Researcher: How does a binder grip a surface that mixes greasy side chains with a carboxylate and exposed backbone groups, which need new partners when they lose their water? That is the problem at this site on an HNH endonuclease from Clostridium.

The target sequence is: MPIYRKCTECGKKVLEGTLCQCEQDKKRKSYLDYKRRRMKDKEEKERQKFYSSNSWLRCRDSVIAHQLGLDLVEWSKGNIVQAETYHHCIPIKEDWNKRVDSNNIIGLTQENHIRVHKMMDKSNKDKENIQKALSDLIRKFEDEYY

The starting minibinder is: EPPPRERRRMRRIYRLVMKRARRLVEQGNFPALQRQFSGFERVARRARSRRFRDFLTRLLRRVRRQMRRAGFEPVLLPA

Modelled complex:
């Protein structure tokens, strides 16, 4: 004598000991969501490891020397202000291959760093414009002195 | 003779860099000071402007003097 149960998703009768297609689809979706979250966590851990790596520290020190330790946004305005952080114009999560590209790294005060992030969050267009503007400042500094 | 504005700007950059170097000496952070010195050597090799190269050469001489007064002789880049 077959025994039936109700599917928890659609309510149809299904043979005891089997899964409804709805239940199978939910399990598959849940598994894919779990794997997606695990991959994002792994990628974030890799980025955190990079920032403590010797590759980053040597690259940063080279950029500090090349840019004379200046905030290049302030430099373009005629101000001589020491940079407090070194920012990737194109974030490493968007292009990992540019993580030690000196042409992708610019010195900023904390104040200017916060302003840049706020402008990047406005829209994708504003983000692209700011990324290009910062890259152009690096090139302009290079052309002025080098 | 360089313009007075440009001369003042370069002097301000020089003072800022030397302040950083003095702070590193005070902290005993000679690895960072060595990296800064080597970095300036690399940029001096790339500098096309005679004026900028002269600036970097003077800067290197003064940073080296600071390091030597603290008992640290910088490792020079190979020829």
């Amino acid at each position: 004598m077959p025994i039936y149960r109700k599917c928890t998703e659609c309510g149809k009768k299904v043979l005891e000991g089997t899964l409804c297609q709805c239940e199978q689809d939910k399990k598959r979706k849940s598994y894919l969501d779990y794997k997606r979250r695990r991959m994002k966590d792994k990628e974030e851990k890799e980025r955190q490891k990079f920032y403590s790596s010797n590759s980053w520290l040597r690259c940063r020190d080279s950029v500090i020397a090349h840019q004379l330790g200046l905030d290049l946004v302030e430099w373009s305005k005629g101000n001589i202000v020491q940079a407090e952080t070194y920012h990737h114009c194109i974030p490493i999560k968007e292009d990992w291959n540019k993580r030690v590209d000196s042409n992708n790294i610019i010195g900023l005060t904390q104040e200017n760093h916060i302003r840049v992030h706020k402008m990047m969050d406005k829209s994708n267009k504003d983000k692209e414009n700011i990324q290009k503007a910062l890259s152009d400042l690096i090139r302009k500094f290079e052309d002025e002195y080098y | 003779e360089p313009p007075p504005r440009e001369r003042r700007r370069m002097r301000r950059i020089y003072r800022l860099v030397m302040k950083r170097a003095r702070r590193l000496v005070e902290q005993g952070n000679f690895p960072a000071l060595q990296r800064q010195f080597s970095g300036f050597e690399r940029v001096a090799r790339r500098a096309r402007s005679r004026r900028f190269r002269d600036f970097l050469t003077r800067l290197l001489r003064r940073v080296r003097r600071q390091m030597r007064r603290a008992g640290f002789e910088p490792v020079l880049l190979p020829a």

Modeller: We can judge each variant against the working design, the best one up to that point. Every structure and outcome here is a computed prediction, with no binding measurements behind it.

Researcher: With I13P, does the binder become less sticky toward the target?

Modeller: Yes, it is predicted to be less sticky. I13, in the binder's first helix, rests against target L68, L70 and I80, and the proline variant has no reliable bound arrangement. Proline probably both removes hydrophobic packing and disturbs the helix.

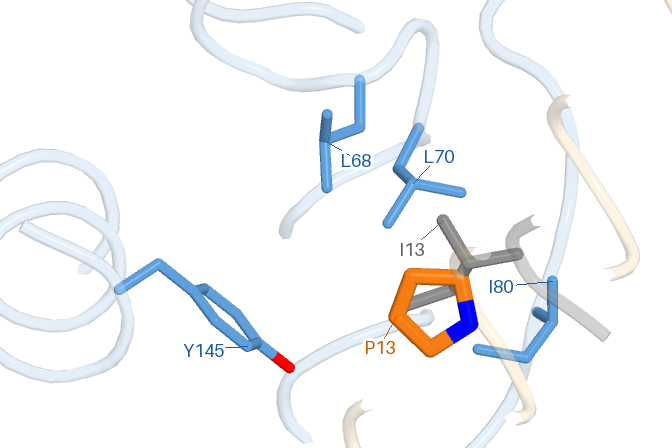
Binder mutation I13P, with the old side chain gray, the new one orange, and target L68, L70, I80 and Y145 blue. Each close-up shows one of several predicted models, with close polar atoms joined by dashes; the text counts only contacts that most of the models share.

Researcher: Does R9F+Q36W+R46Y still hold onto the target as well as before?

Modeller: No, it is expected to hold on less well, and its placement is uncertain. Binder R9 originally lies against target W75 and I80 and hydrogen-bonds to the W75 backbone. In the second helix, Q36 and R46 only graze target A65 and Y146, respectively. The aromatic replacements arrive together, so none can be blamed alone.

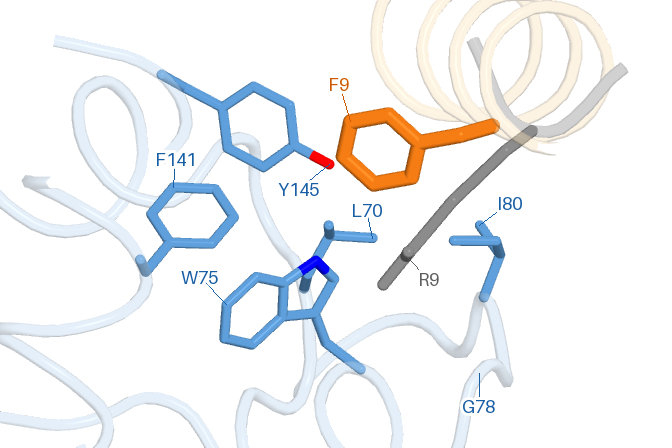
R9F with target L70, W75, G78, I80, F141 and Y145.

Researcher: How would R20H change the binder's engagement with the target?

Modeller: It weakens predicted engagement. R20, in the first helix, leans on target I64, whereas the histidine variant cannot be placed confidently. The shorter, stiffer side chain may lack the necessary reach.

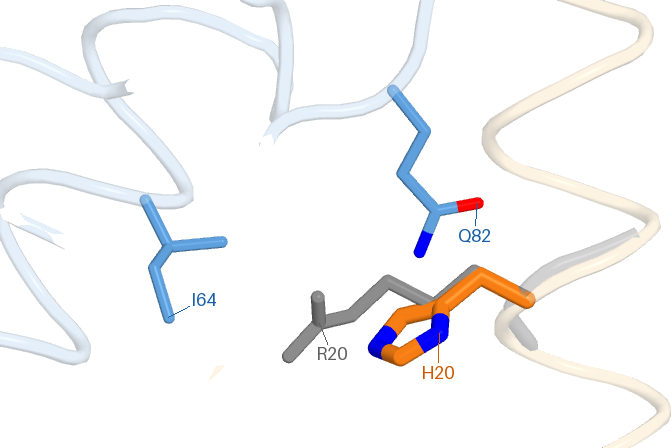
R20H overlaid on the earlier design's pose, with target I64 and Q82.

Researcher: Does L16R make the binder less sticky?

Modeller: Yes, less sticky in the prediction. L16 in the first helix touches target Q82, and arginine leaves no dependable pose. A charged group may fit poorly where leucine offers a nonpolar surface.

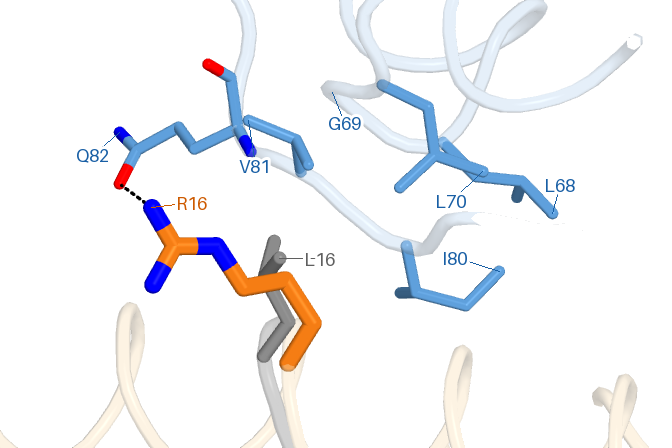
L16R with target L68, G69, L70, I80, V81 and Q82.

Researcher: Does the R48K variant hold on as well as before?

Modeller: Yes, and it is predicted to hold far better. In the loop after the second helix, R48 simply rests on target Y146. Lysine keeps that contact, hydrogen-bonds to the target D143 backbone, and pairs its own backbone with that of target Y145. Farther away, binder R20 gains packing on target Q82 and hydrogen bonds to the G69 and A83 backbones, while binder R9 lets go of target W75. With charge unchanged, the benefit may come from how the whole binder settles. This becomes the working design.

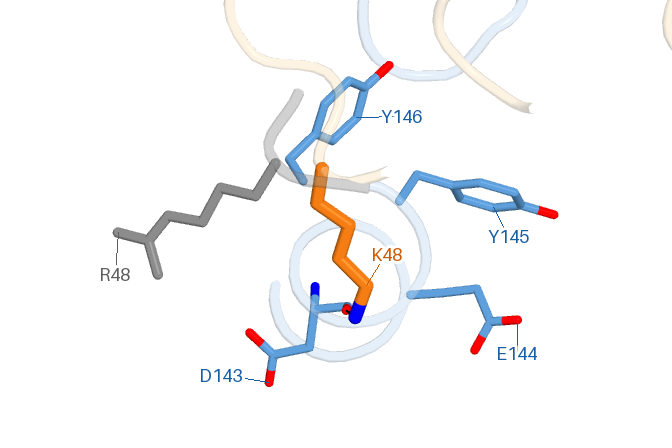
R48K with target D143, E144, Y145 and Y146.

Researcher: What would adding M10F do to engagement?

Modeller: It greatly weakens modelled engagement. M10 in the first helix has no consistent partner, while phenylalanine reaches target Y145. Binder R9 regains its bond to target W75, but binder R20 loses its new contacts with target G69, Q82 and A83. A local gain apparently comes at the expense of fit elsewhere.

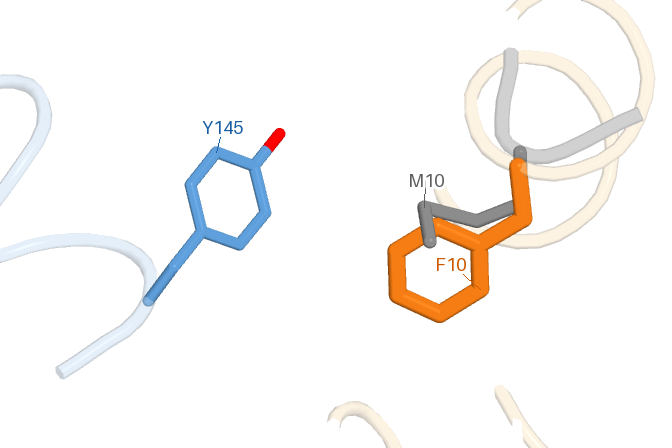
M10F with target Y145.

Researcher: With A32S+A47S, does the binder become less sticky?

Modeller: No, it is predicted to become stickier. Both alanines only brush the target. S32 in the second helix now hydrogen-bonds to target D61, and S47 in the loop to the target Y145 backbone. Binder K48 trades its bonds to target D143 and Y145 for a backbone bond with Y146. Small hydroxyl-bearing side chains seem to suit these polar partners, though their separate contributions are unknown. Both mutations carry forward.

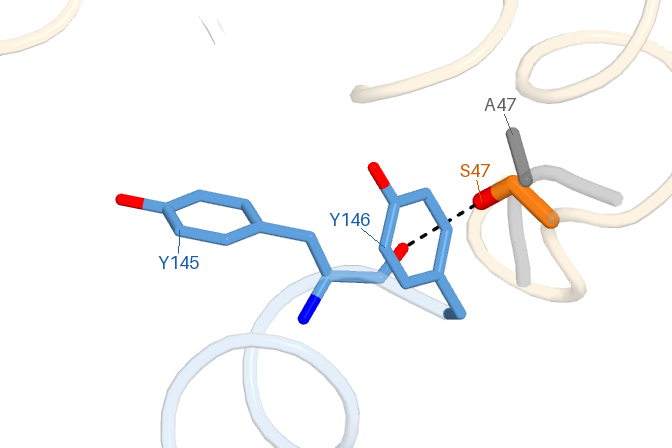
A47S with target Y145 and Y146.

Researcher: Does R9I+Q36N+R46Y hold on as well as the working design?

Modeller: No, its computed hold is much poorer, with no trustworthy pose. In the working design, R9 touches target I80, R46 skims target H66 and Y146, and Q36 hydrogen-bonds to target D61 while lying against D61 and I64. Asparagine may be too short for that role, but the other mutations could also matter.

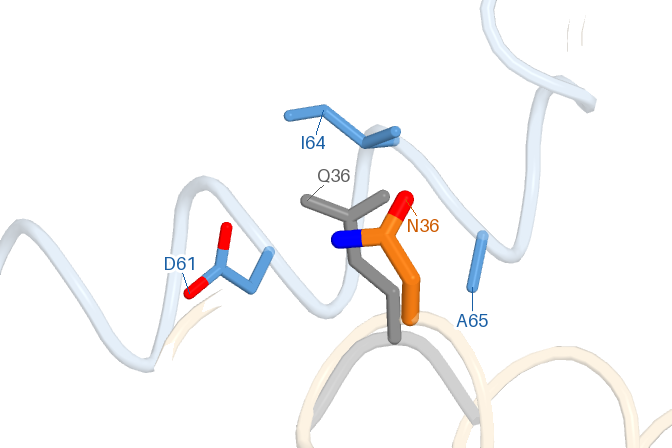
Q36N overlaid on the earlier design's pose, with target D61, I64 and A65.

Researcher: How would R20A change engagement?

Modeller: It sharply weakens predicted engagement, and the binder's position becomes uncertain. Alanine cannot reproduce arginine's packing against target I64 and Q82 or its bonds to the G69 and A83 backbones. As with histidine, lost reach is a plausible cause.

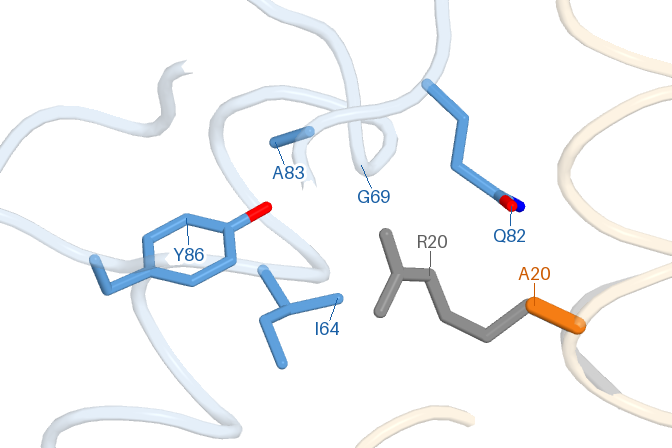
R20A overlaid on the earlier design's pose, with target I64, G69, Q82, A83 and Y86.

Researcher: Is the binder less sticky with F40Y+V43A+F52L?

Modeller: No, it is expected to be stickier. In the second helix, Y40 keeps phenylalanine's contacts with target A65 and L68, and A43 keeps valine's with target Y146. In the third helix, F52 touches target L68, Y145 and Y146, whereas leucine retains only Y145. Binder K48 also loses its backbone bond to target Y146. These contacts do not explain the gain. All three mutations join the working design.

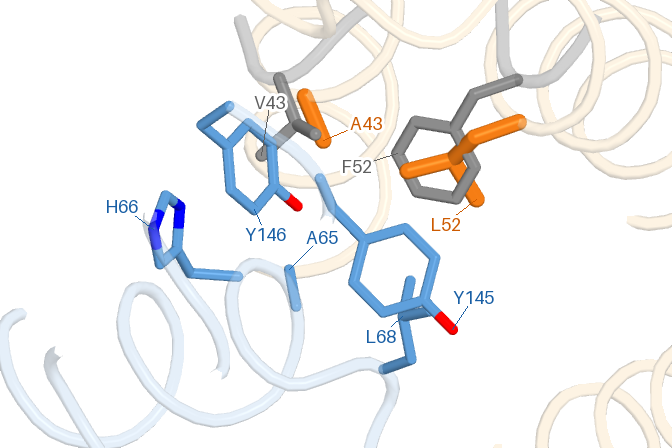
F52L and V43A with target A65, H66, L68, Y145 and Y146.

Researcher: Does L16M+K48S still hold on as well?

Modeller: Yes, about as well, by prediction. M16 keeps leucine's packing on target I80, V81 and Q82 and adds L70, but loses the backbone hydrogen bond to Q82. S48 stays on target Y146 and gains a backbone bond with Y145, while binder R12 bonds to the target I80 backbone. Position 48 apparently can do without a charge in this combination. The working design stays as it is.

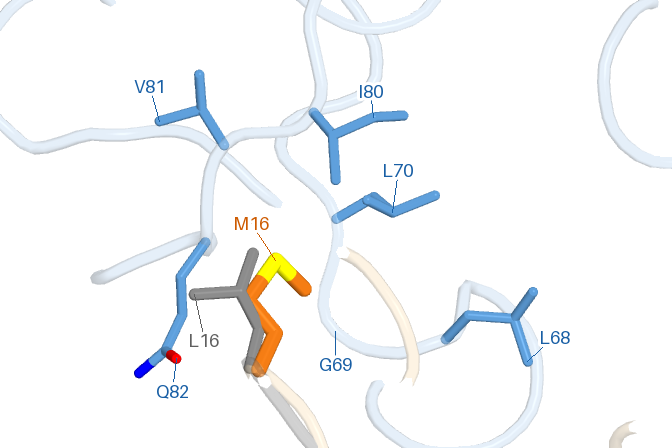
L16M with target L68, G69, L70, I80, V81 and Q82.

Researcher: How would R9K+R20M+A43S affect engagement?

Modeller: It leaves predicted engagement about unchanged, so it is not adopted. K9 still touches target I80, and S43 adds a hydrogen bond to target Y146. M20 lies against target G69 and Q82, without arginine's hydrogen bonds or I64 contact. Binder L16 gains target G69 but loses I80, V81 and its bond to Q82. Methionine's length may preserve enough packing, or the other mutations may compensate.

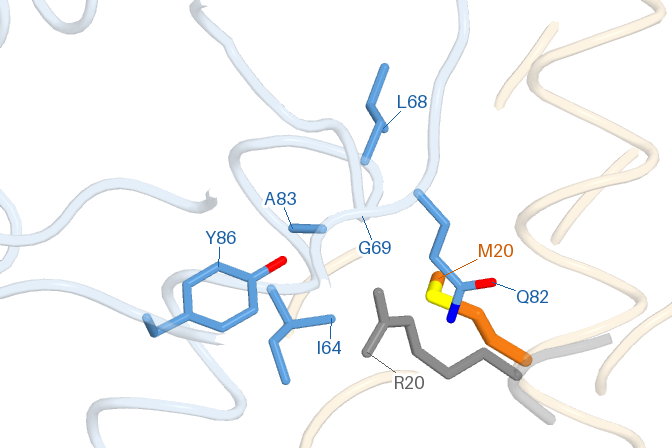
R20M with target I64, L68, G69, Q82, A83 and Y86.

Researcher: With R20M+R23V+S32G, does the binder become less sticky?

Modeller: Yes, far less sticky in the prediction, and it sits differently. M20 gives up arginine's hydrogen bonds and touches target G69, L70, I80 and Q82. Position 23 in the first helix goes from grazing target Q82 to resting on I80. G32 loses serine's bond to target D61, and its backbone bonds to Q82 instead. Since R20M is tolerated in the previous combination, suspicion falls on the lost D61 bond or on glycine and valine being poorer helix formers, though neither is isolated.

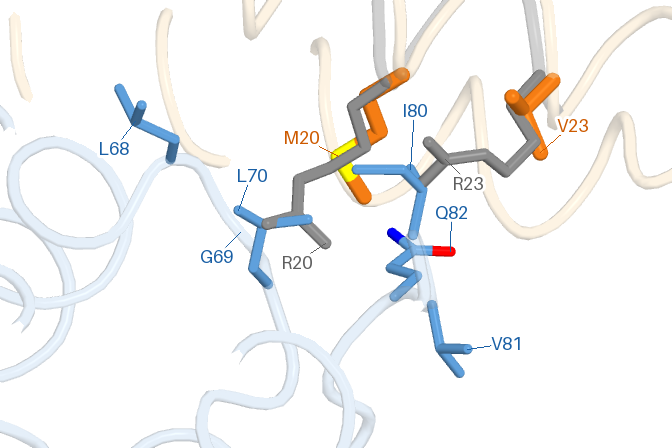
R20M and R23V, with the old binder overlaid on the new pose, beside target L68, G69, L70, I80, V81 and Q82.

Researcher: Does Q36R hold on as well as before?

Modeller: No, it is modelled to hold less well. Arginine keeps the packing on target D61 and I64 and replaces glutamine's hydrogen bond with a salt bridge to D61. However, binder L16 loses its bond to target Q82, and binder R20 its bond to target G69. Binder R35 already pairs with that aspartate, so another arginine may add little while disturbing the fit.

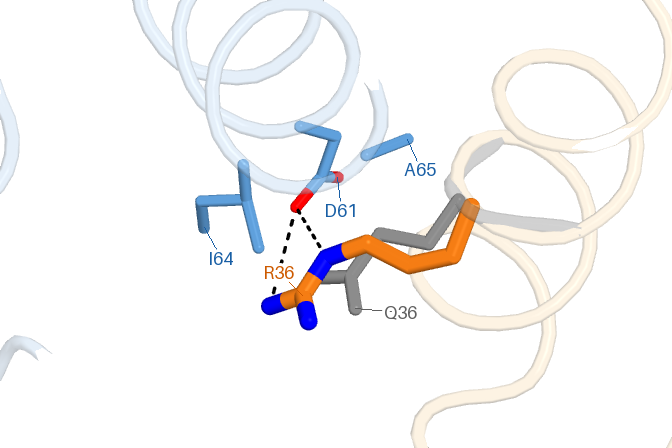
Q36R with target D61, I64 and A65.

Researcher: What does R9Q+R23K do to engagement?

Modeller: Computed engagement stays about the same. Q9 touches target I80 as arginine does, and K23 gives up only a faint contact with target Q82. Neither position seems to need arginine specifically, but the working design is retained.

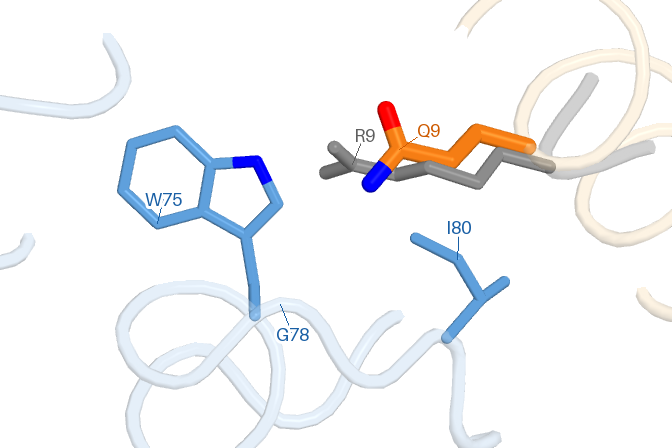
R9Q with target W75, G78 and I80.

Researcher: Does R12F make the binder less sticky?

Modeller: No, it is predicted to be about equally sticky. Either side chain at this first-helix position rests on target I80, suggesting that arginine's hydrocarbon stem serves as well as a ring. R12 stays.

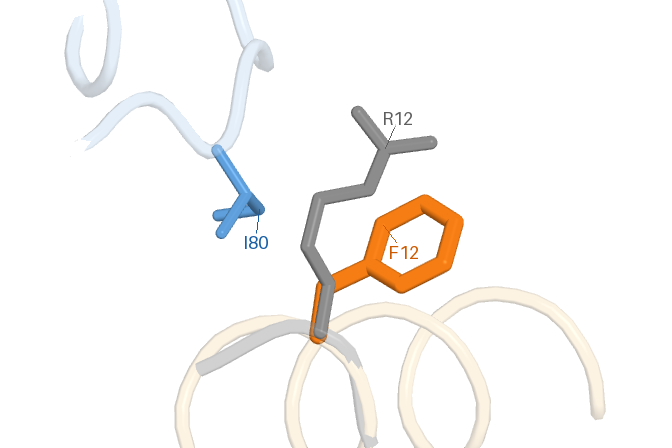
R12F with target I80.

Researcher: Does S32Y+Q36F still hold onto the target as well?

Modeller: No, its expected hold is far weaker. Both positions lose their hydrogen bonds to target D61. Y32 merely skims target R60, D61 and I64, and F36 finds no lasting partner. Binder L52 gains target L68, but binder L16 and R20 lose contacts around target Q82 and G69. Bulky rings appear to be poor substitutes for compact polar groups here.

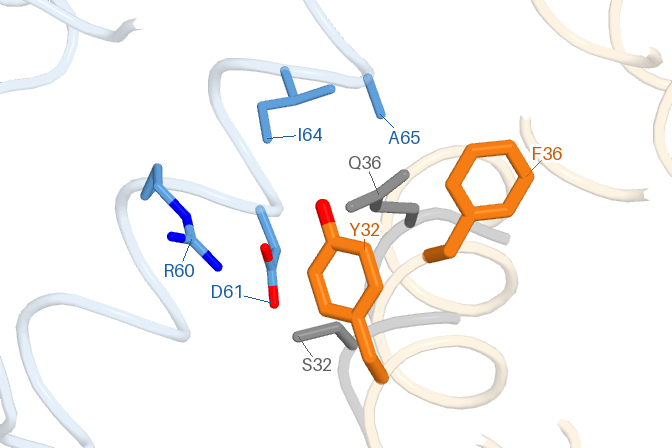
S32Y and Q36F with target R60, D61, I64 and A65.

Researcher: How would S32D+Q36M change engagement?

Modeller: It greatly weakens predicted engagement. D32 puts a negative charge beside target D61, M36 has no stable contact, and the hydrogen bonds to D61 again disappear. Binder L52 gains target L68, but binder I13 leaves target I80, and binder L16 and R20 lose their bonds to target Q82 and G69, respectively. Charge repulsion probably compounds the loss of hydrogen-bond donors.

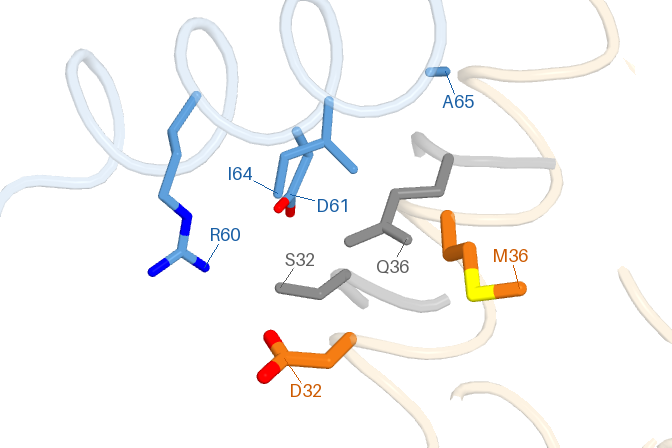
S32D and Q36M with target R60, D61, I64 and A65.

Researcher: Which design comes out best overall?

Modeller: The one carrying A32S+F40Y+V43A+A47S+R48K+F52L, which has a confidently modelled interface and is predicted to bind far better than the start.

Its sequence is: EPPPRERRRMRRIYRLVMKRARRLVEQGNFPSLQRQFSGYERAARRSKSRRLRDFLTRLLRRVRRQMRRAGFEPVLLPA

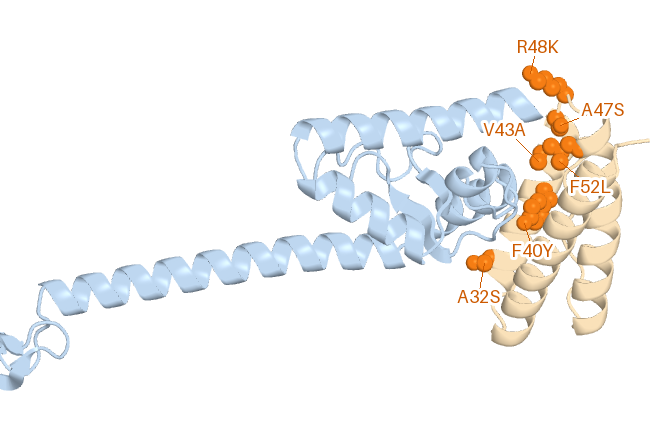
The whole final complex, with the target pale blue, the binder pale orange, and side chains that differ from the start as orange spheres.

Researcher: So what does this target want from a binder?

Modeller: Along the first helix, the predictions favor nonpolar I13 and L16 against the target patch formed by L68, L70 and I80 through Q82. They also favor a long side chain at binder position 20, where arginine reaches the target G69 and A83 backbones. Binder positions 9, 12 and 23 tolerate some substitutions.

Around target D61, they favor neutral hydrogen-bond donors, binder S32 and Q36, alongside the salt bridge from R35. At target Y145 and Y146, they favor a binder loop with S47, introduced together with S32, and lysine over arginine at 48, the only gain traced to a single mutation. Binder Y40, A43 and L52 are favored as a set.

The predictions argue against proline at binder position 13, arginine at 16 or 36, histidine or alanine at 20, and combinations that replace the donors facing target D61 with aromatic, nonpolar or acidic groups. They also discourage adding a contact at the cost of others across the interface, as M10F does.